# Designing a minibinder against an Oceanidesulfovibrio peptidase C-terminal domain protein

The surface that the binder covers consists of one face of a helix and the strands beside it, with hydrophobic side chains in the middle and charged ones around the edge. It belongs to a peptidase C-terminal archaeal/bacterial domain-containing protein from Oceanidesulfovibrio. All structures and outcomes here are computed predictions, and none has been confirmed by experiment.

Target sequence: MMARPHCKASTWLLVAALLVAAQPSFAQQIDDARRRELVRHSTAAMADYAEDGYAIRELQMGALKTGESYYFTTQLSAGIDYVFYAAGDADLKGVEIRIFDENWQLVTADNRQLRQAEAMFQVFWSGSYHVQVTIADAGSEGAGWFLLTGYR

Starting binder, a helical minibinder of 71 residues: MREEERRELSPETLRFARRFVDQNRDLFEGLSEEEIEGIVEALAIVIEKGNKSFEDVLEEKYPEIVERFFD

In silico complex, binder last:
């Protein structure tokens, strides 16, 4: 029966952990090239929805890895038609949108896992709604994404 | 941008356009405050009217920005 020196293994793991911790923060950054691509793509989408009569209300941007989600809560008004549009940079291969009411019951979704997602619906009662954007498929370093909110 | 087009822009649209540009201000470095105001107005026109792309509105005055984002 072999005994392993506990202290030696712990010292090596601490050094490796510190080096790994420094690397993950780099992968989460939105670099300038990615952000320019998101600006280009999102402003094109803004123009398209404005042409269809939507007022542009809100835009979020970020970077996420495959399987990760972004959540936000927004106030929606009864009788208004809303659109939620998600897309991203070239690394975004599949994206989903899910929208829940204040009781976390699903209202609508786009779960096709295409390079873009669109969820449109008319709100029946005013209240807080929860919006989930999920990166279903991205490059190995993740993808830049945006979510556009409009209404008409 | 034309003064007439500016007068037709809603305050809400201008506030959104300003917020968008401010959140990405570092991507517009090297531009004067006058040039930044022009970009805000260009985005607001796109958002309000929807009959031109942001690239098209920028092409006349700020071709360098078009190259930076839209080439």
């Amino acid at each position: 029966m072999m005994a392993r020196p506990h202290c030696k293994a712990s010292t090596w793991l601490l050094v490796a952990a510190l080096l790994v911790a420094a690397q993950p923060s780099f992968a989460q950054q939105i670099d300038d090239a990615r952000r320019r691509e998101l600006v280009r793509h999102s402003t094109a989408a803004m123009a398209d929805y404005a042409e269809d009569g939507y007022a542009i209300r809100e835009l979020q941007m970020g970077a996420l890895k495959t399987g990760e989600s972004y959540y936000f809560t927004t106030q929606l008004s009864a009788g208004i038609d809303y659109v939620f549009y998600a897309a991203g940079d070239a690394d975004l291969k599949g994206v989903e949108i899910r929208i829940f009411d204040e009781n976390w019951q699903l209202v609508t979704a786009d779960n096709r896992q295409l390079r873009q997602a669109e969820a449109m619906f008319q709100v029946f009662w005013s209240g807080s709604y929860h919006v989930q954007v999920t990166i279903a498929d991205a490059g190995s370093e993740g993808a830049g994404w945006f979510l556009l909110t409009g209404y008409r | 941008m034309r003064e007439e087009e500016r007068r037709e822009l809603s305050p809400e649209t201008l506030r959104f356009a300003r917020r968008f540009v401010d959140q990405n201000r570092d991507l517009f470095e090297g531009l004067s405050e006058e040039e930044i105001e022009g970009i805000v107005e260009a985005l607001a026109i796109v958002i309000e009217k929807g009959n031109k792309s942001f690239e098209d509105v920028l092409e006349e005055k700020y071709p360098e920005i078009v190259e930076r984002f839209f080439d």

Each step makes replacements in the binder and compares the result with the baseline, the best design up to that point.

## Step 1: Phe16Leu/Leu43Tyr

Here Phe16Leu/Leu43Tyr is examined, and predicted binding is diminished. In the baseline, Phe16 on helix 2 lies across the target's Met46, Ile56, Arg57 and Glu58, while Leu43 on helix 3 only grazes its Thr43 and Met46. The variant shrinks one side chain and enlarges the other. It cannot be placed reliably on the target, so its contacts are unknown.

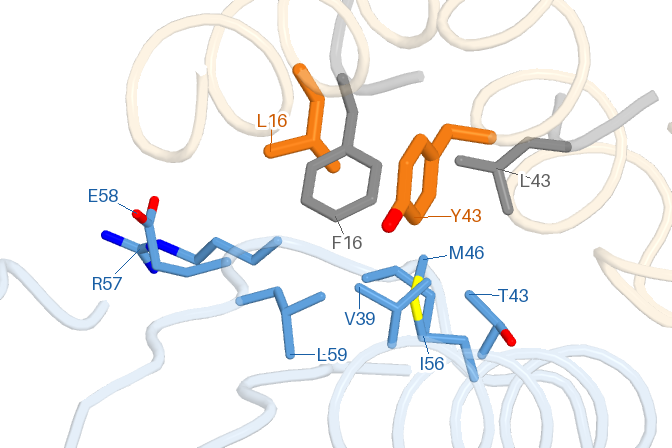
Phe16Leu/Leu43Tyr near the target's Thr43, Met46 and Ile56, with old side chains in gray, new ones in orange and target residues in blue. Dashes in these pictures mark polar contacts in a single prediction; only those that persist from model to model count as bonds in the text.

## Step 2: Leu43Tyr/Ile47Ala/Glu55Asp

Once Leu43Tyr/Ile47Ala/Glu55Asp is made, the modelled interaction is undermined. Ile47, on helix 3, rests against the target's Met46 and Ile56, and Glu55, on helix 4, has no lasting partner. Alanine offers less hydrophobic surface than isoleucine, but the variant's position is too uncertain to trace the loss to any one replacement.

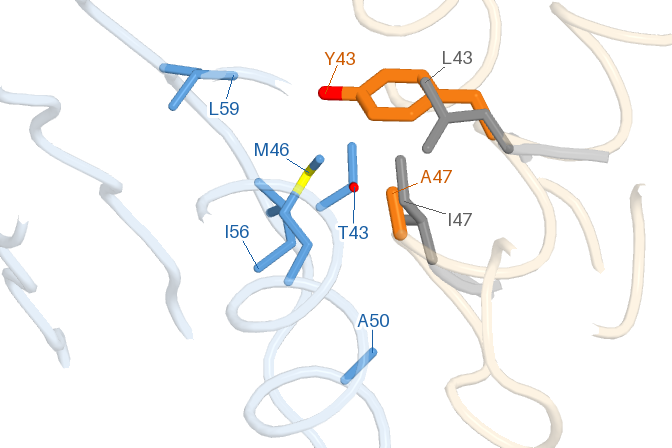
Ile47Ala and Leu43Tyr beside the target's Thr43, Met46 and Ile56.

## Step 3: Asn24Gln/Leu43Arg/Ile47Val

If Asn24Gln/Leu43Arg/Ile47Val is introduced, binding is expected to weaken sharply. Asn24, on helix 2, brushes the target's Arg35, Val39 and Met61. No dependable complex emerges for the variant. One plausible cost is that Arg43 brings a charge next to the target's uncharged Thr43 and Met46.

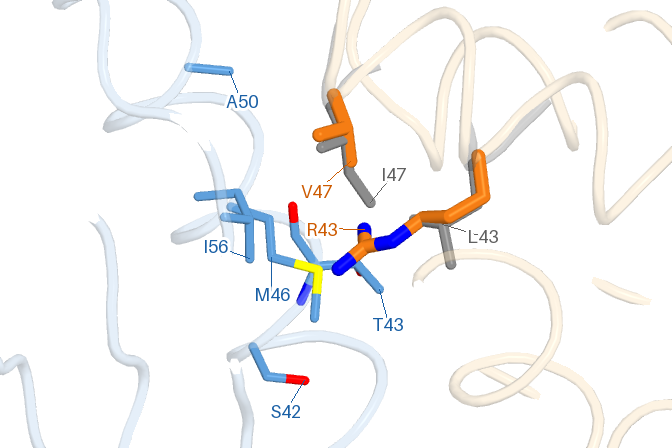
Ile47Val and Leu43Arg, overlaid on the earlier design's pose, near the target's Thr43, Met46 and Ile56.

## Step 4: Leu43Met/Ser53Glu

With Leu43Met/Ser53Glu, the predicted association seems to deteriorate. Methionine keeps position 43 hydrophobic but more flexible, and glutamate adds a charge at a loop position that skims the target's Ala47. The binding mode becomes uncertain, leaving the cause open.

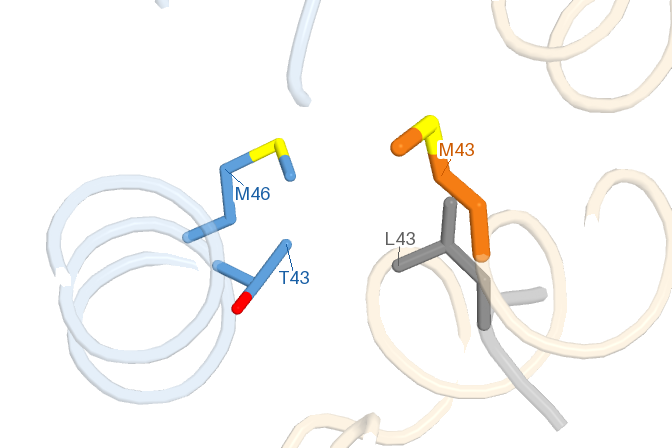
Leu43Met next to the target's Thr43 and Met46.

## Step 5: Asp26Glu/Lys52Leu

Assuming the binder acquires Asp26Glu/Lys52Leu, the computed complex will be much less stable. Asp26, on helix 2, forms a salt bridge with the target's Arg35 but also sits close to its negatively charged Asp32. Glutamate retains that conflicting charge, while leucine makes a loop position at the fringe of the target's Ala47 hydrophobic. The model settles on no trustworthy arrangement.

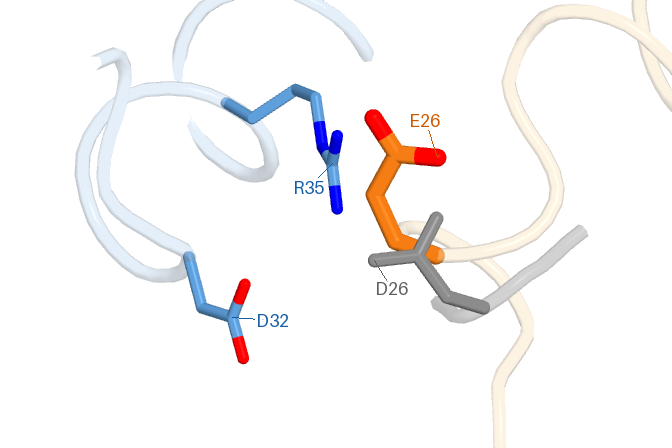
Asp26Glu, overlaid on the earlier design's pose, with the target's Asp32 and Arg35.

## Step 6: Glu12Asp/Ile47Thr

Here Glu12Asp/Ile47Thr is examined, and predicted binding is greatly diminished. Glu12, on helix 2, just reaches the target's Tyr151, and aspartate is shorter. Threonine puts a hydroxyl where Ile47 meets the target's nonpolar Met46 and Ile56. Either could hurt, but the variant docks too ambiguously to tell.

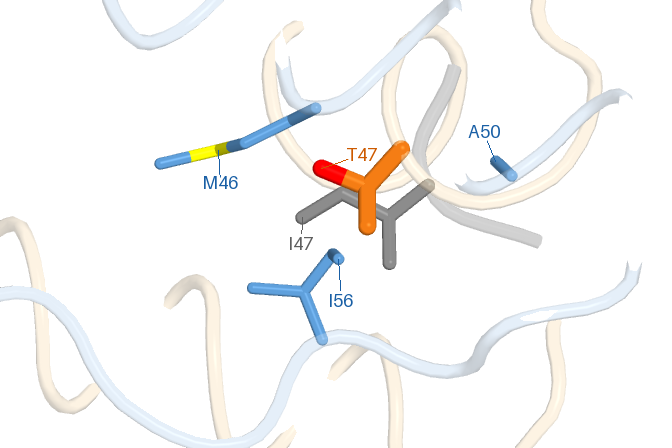
Ile47Thr facing the target's Met46, Ala50 and Ile56.

## Step 7: Asp26Ser/Asn51Gly

Once Asp26Ser/Asn51Gly is made, the modelled interaction is greatly strengthened. Ser26 gives up the salt bridge to the target's Arg35 and hydrogen-bonds to its Asp32, turning a likely repulsion into an attraction. The binder's Gln23 and Asn24 now hydrogen-bond to Arg35 instead.

In the loop, where Asn51 had no regular partner, Gly51 makes a backbone hydrogen bond with the target's Glu51, perhaps helped by glycine's flexibility. The binder's Phe69 loses its backbone bond to the target's Arg40. Either replacement may account for the gain, and both enter the baseline.

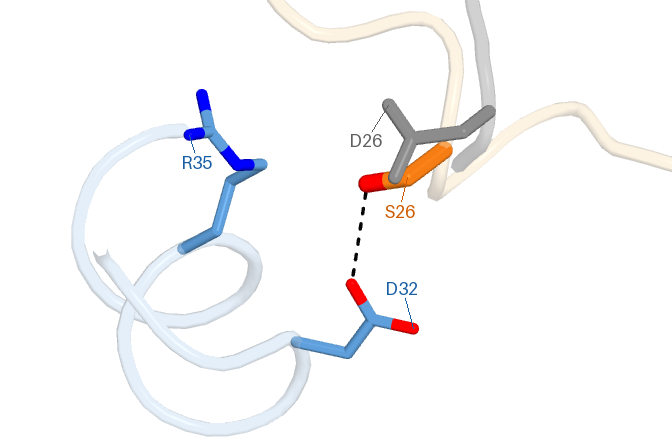
Asp26Ser beside the target's Asp32 and Arg35.

## Step 8: Leu43Tyr/Glu55Asp

If Leu43Tyr/Glu55Asp is introduced, binding is expected to weaken severely. Both new residues gain contacts: Tyr43 settles against the target's Thr43, and Asp55 forms a salt bridge with its Arg40. However, the binder's Phe20, Arg68 and Phe69 lose their contacts with the target's Thr43, Arg36 and Val39, respectively. The local gains may come at the price of a poorer fit along the target helix.

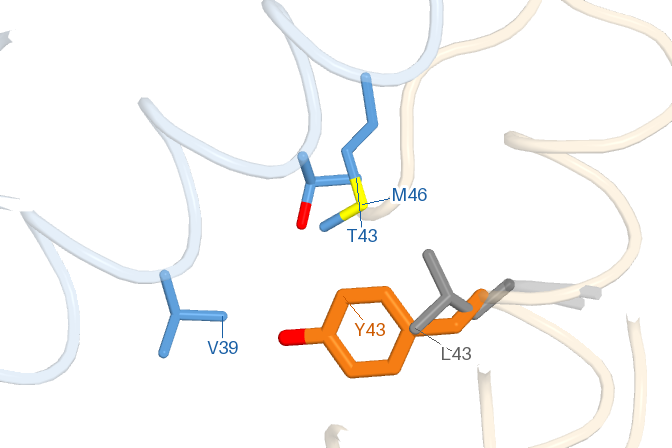
Leu43Tyr with the target's Val39, Thr43 and Met46.

## Step 9: Ile47Ala/Asp71Asn

With Ile47Ala/Asp71Asn, the predicted association seems to hold. Ala47 still touches the target's Met46 and Ile56, and the terminal residue 71 stays unengaged. The binder's Arg19 gains bonds to the target's Arg57 backbone and Glu58, while Phe16 and Phe20 lose some packing. These shifts may cancel out, and the baseline is unchanged.

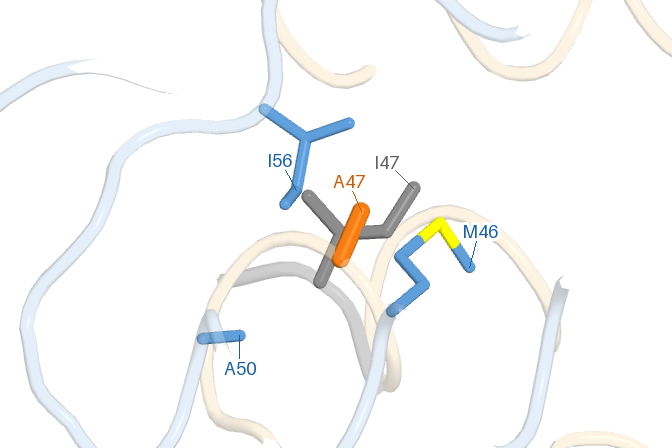
Ile47Ala facing the target's Met46, Ala50 and Ile56.

## Step 10: Phe20Trp/Val46Trp/Phe69Trp

Assuming the binder acquires Phe20Trp/Val46Trp/Phe69Trp, the computed complex will be far less stable. All three positions already fit against the target: Phe20 among its Val39, Thr43, Met46, Leu59 and Met61, Val46 against its Ala47, and Phe69 against its Arg36 and Val39. The tryptophans probably overfill these spaces, though there is no reliable structure to confirm it.

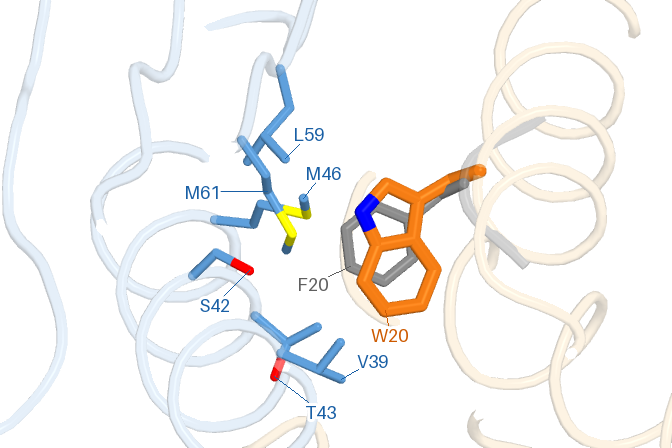
Phe20Trp, overlaid on the earlier design's pose, among the target's Val39, Thr43, Met46, Leu59 and Met61.

## Step 11: Phe16Leu/Leu43Tyr

Here Phe16Leu/Leu43Tyr is examined on the current baseline, and predicted binding is strongly diminished. Phe16 now spans the target's Met46 and Ile56 through Leu59, while Leu43 remains a marginal contact. As in step 1, the variant finds no convincing position, so Ser26 and Gly51 do not rescue this pair.

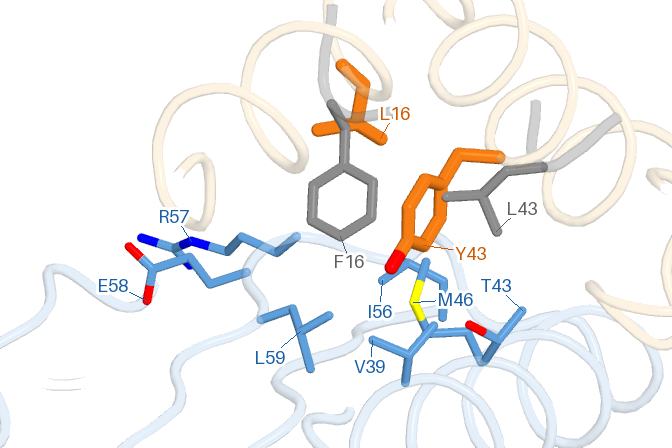
Phe16Leu/Leu43Tyr near the target's Thr43, Met46 and Ile56 through Leu59.

## Step 12: Leu43Tyr/Ile47Ala/Phe69Val

Once Leu43Tyr/Ile47Ala/Phe69Val is made, the modelled interaction is strengthened. Tyr43 lies against the target's Thr43 and Met46, which Phe20 now leaves, and Ala47 keeps Met46 but releases Ile56. On helix 5, Val69 trades the ring's packing for a backbone hydrogen bond to the target's Arg36. The binder's Glu12 and Arg19 gain hydrogen bonds to the target's Tyr151 and Arg57 backbone, respectively.

The two smaller side chains may make room for the tyrosine. Tyr43 and Ala47 also appear together in step 2, which fares worse, so the wider context seems to matter. All three replacements are carried forward.

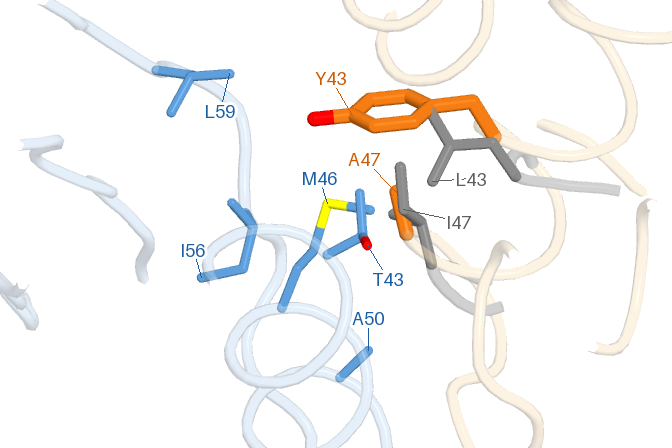
Ile47Ala and Leu43Tyr against the target's Thr43 and Met46, with its Ile56 nearby.

## Step 13: Arg2Thr/Phe16Leu

If Arg2Thr/Phe16Leu is introduced, binding is expected to stay about the same. Position 2 is out of contact before and after. Leu16 keeps only the target's Ile56 and Glu58, and the binder's Arg19 loses its hydrogen bond to the target's Arg57. This baseline apparently tolerates the smaller footprint, but the replacements are not kept.

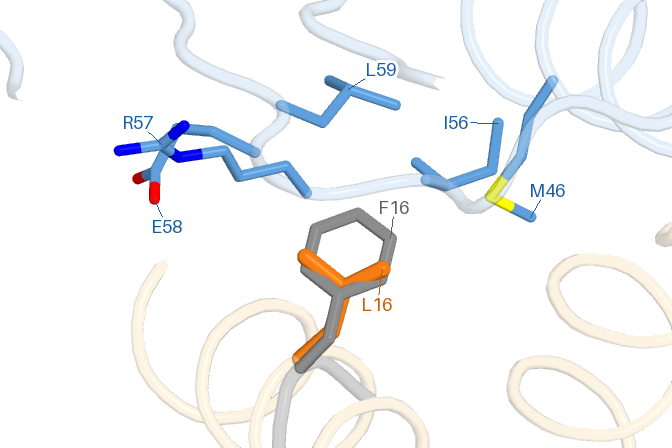
Phe16Leu over the target's Met46 and Ile56 through Leu59.

## Step 14: Pro11Glu/Glu55Asp

With Pro11Glu/Glu55Asp, the predicted association seems to deteriorate markedly. In this baseline Glu55 leans on the target's Arg40 and forms a salt bridge with it, and Asp55 does neither. Aspartate does reach Arg40 in step 8, so length alone is an incomplete explanation. Position 11 stays off the target, but losing its proline could alter the start of helix 2.

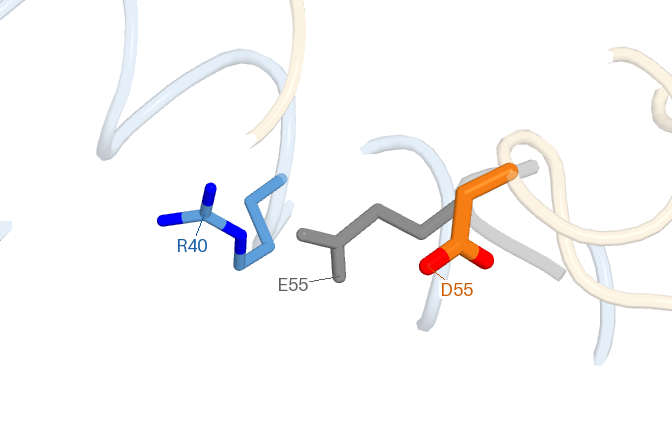
Glu55Asp and the target's Arg40.

## Step 15: Phe16Leu/Arg68Lys

Assuming the binder acquires Phe16Leu/Arg68Lys, the computed complex will be about as stable as before. Leu16 again holds only the target's Ile56 and Glu58, and Lys68 gives up a faint contact with its Arg36. The binder's Glu12 and Arg19 lose their hydrogen bonds, possibly offset by extra packing from its Phe20 and Ala47. The baseline stands.

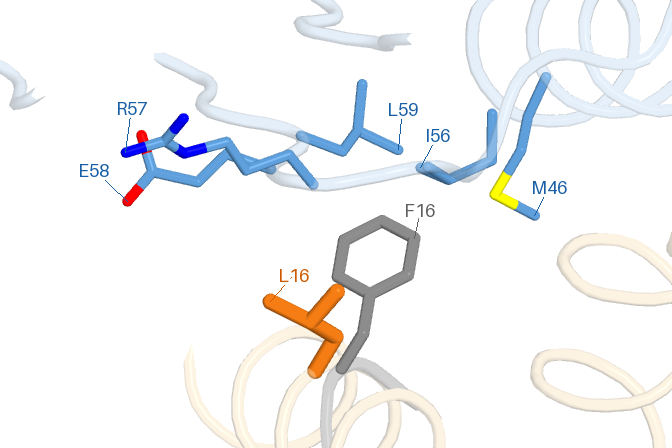
Phe16Leu beside the target's Ile56, Arg57 and Glu58.

## Step 16: Phe16Tyr/Arg19Tyr/Leu27Gly

Here Phe16Tyr/Arg19Tyr/Leu27Gly is examined, and predicted binding is drastically diminished. Tyr16 adds a hydroxyl to a well-seated ring, and Tyr19 replaces the arginine that bonds to the target's Arg57 backbone. Gly27 removes a side chain that nestles among the target's Asp32, Arg35 and Arg36, and may also loosen helix 2. The resulting complex is too uncertain to separate these effects.

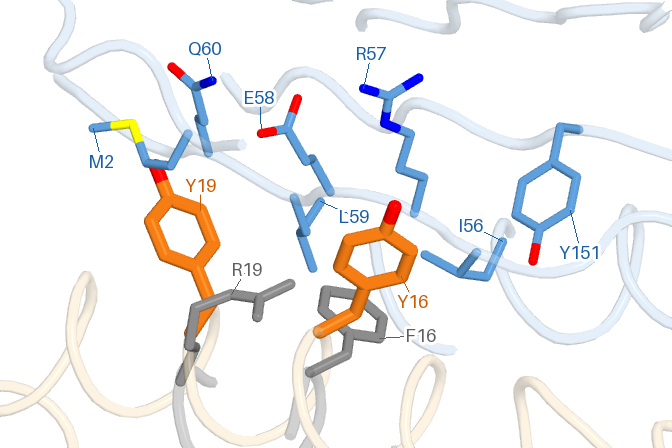
Phe16Tyr and Arg19Tyr near the target's Ile56 through Gln60 and Tyr151.

## Step 17: Phe16Ile/Ser26Lys

Once Phe16Ile/Ser26Lys is made, the modelled interaction is undermined. Lys26 turns the hydrogen bond with the target's Asp32 into a salt bridge, but the binder's Leu27 loses its contact with that residue. Ile16 touches only the target's Arg57, and the hydrogen bonds from Glu12 and Arg19 disappear. Branched isoleucine may fit the strand poorly, or lysine may be unwelcome near the target's Arg35.

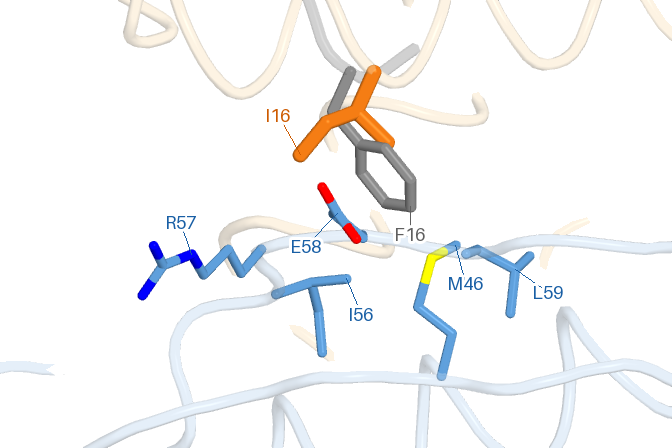
Phe16Ile near the target's Met46 and Ile56 through Leu59.

## Step 18: Phe16Leu/Glu64Asp/Asp71Asn

If Phe16Leu/Glu64Asp/Asp71Asn is introduced, binding is expected to stay roughly level. Positions 64 and 71 remain clear of the target. Leu16 retains only the target's Ile56, which the binder's Ala47 also reaches, and Glu12 and Arg19 lose their hydrogen bonds. The contacts do not explain why this costs so little, and the baseline is retained.

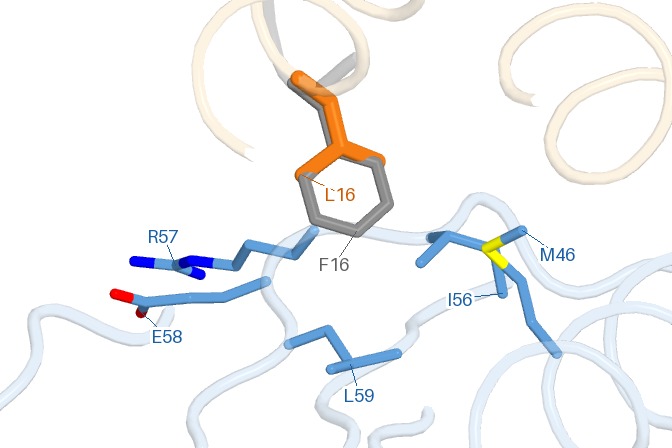
Phe16Leu with the target's Met46, Ile56 and Glu58.

## The resulting design

The best design comes from step 12 and carries Asp26Ser/Leu43Tyr/Ile47Ala/Asn51Gly/Phe69Val. Its interface is modelled with confidence, and its predicted binding is far better than that of the starting binder.

Final sequence: MREEERRELSPETLRFARRFVDQNRSLFEGLSEEEIEGIVEAYAIVAEKGGKSFEDVLEEKYPEIVERVFD

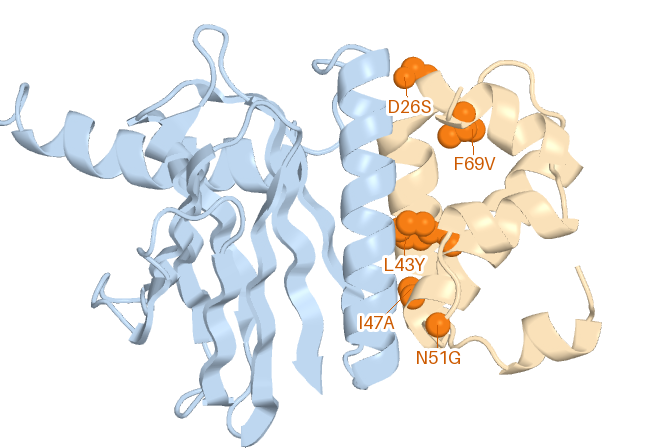
The whole final complex, with the target in pale blue, the binder in pale orange and the side chains that differ from the start as orange spheres.

## What the target wants from a binder

The predictions favor hydrophobic cover over the target's Val39, Thr43, Met46, Ile56 and Leu59, supplied by the binder's Phe16, Phe20, Tyr43, Val46, Ala47 and Phe54. Position 16 makes its broadest contact as phenylalanine, although leucine does about as well in the final background. Tyrosine at 43 is favored only in the design that also has small residues at 47 and 69.

At the charged edge, they favor a small neutral hydrogen-bond donor at binder position 26, facing the target's Asp32, together with glycine at loop position 51. The binder's Gln23, Asn24 and Leu27 engage the target's Arg35, and its Glu55 and Phe70 hold Arg40. On the strand side, the binder's Glu12 pairs with the target's Arg57 and Tyr151, and Arg19 bonds to the Arg57 backbone.

Less favored are designs with a charge at binder position 26, arginine at 43, threonine at 47, aspartate at 55, glycine at 27 or several tryptophans in the interface. Each of these appears only alongside other replacements, so they are cautions and not established causes. A new salt bridge or contact is no guarantee of a predicted gain when the neighbouring residues lose their fit.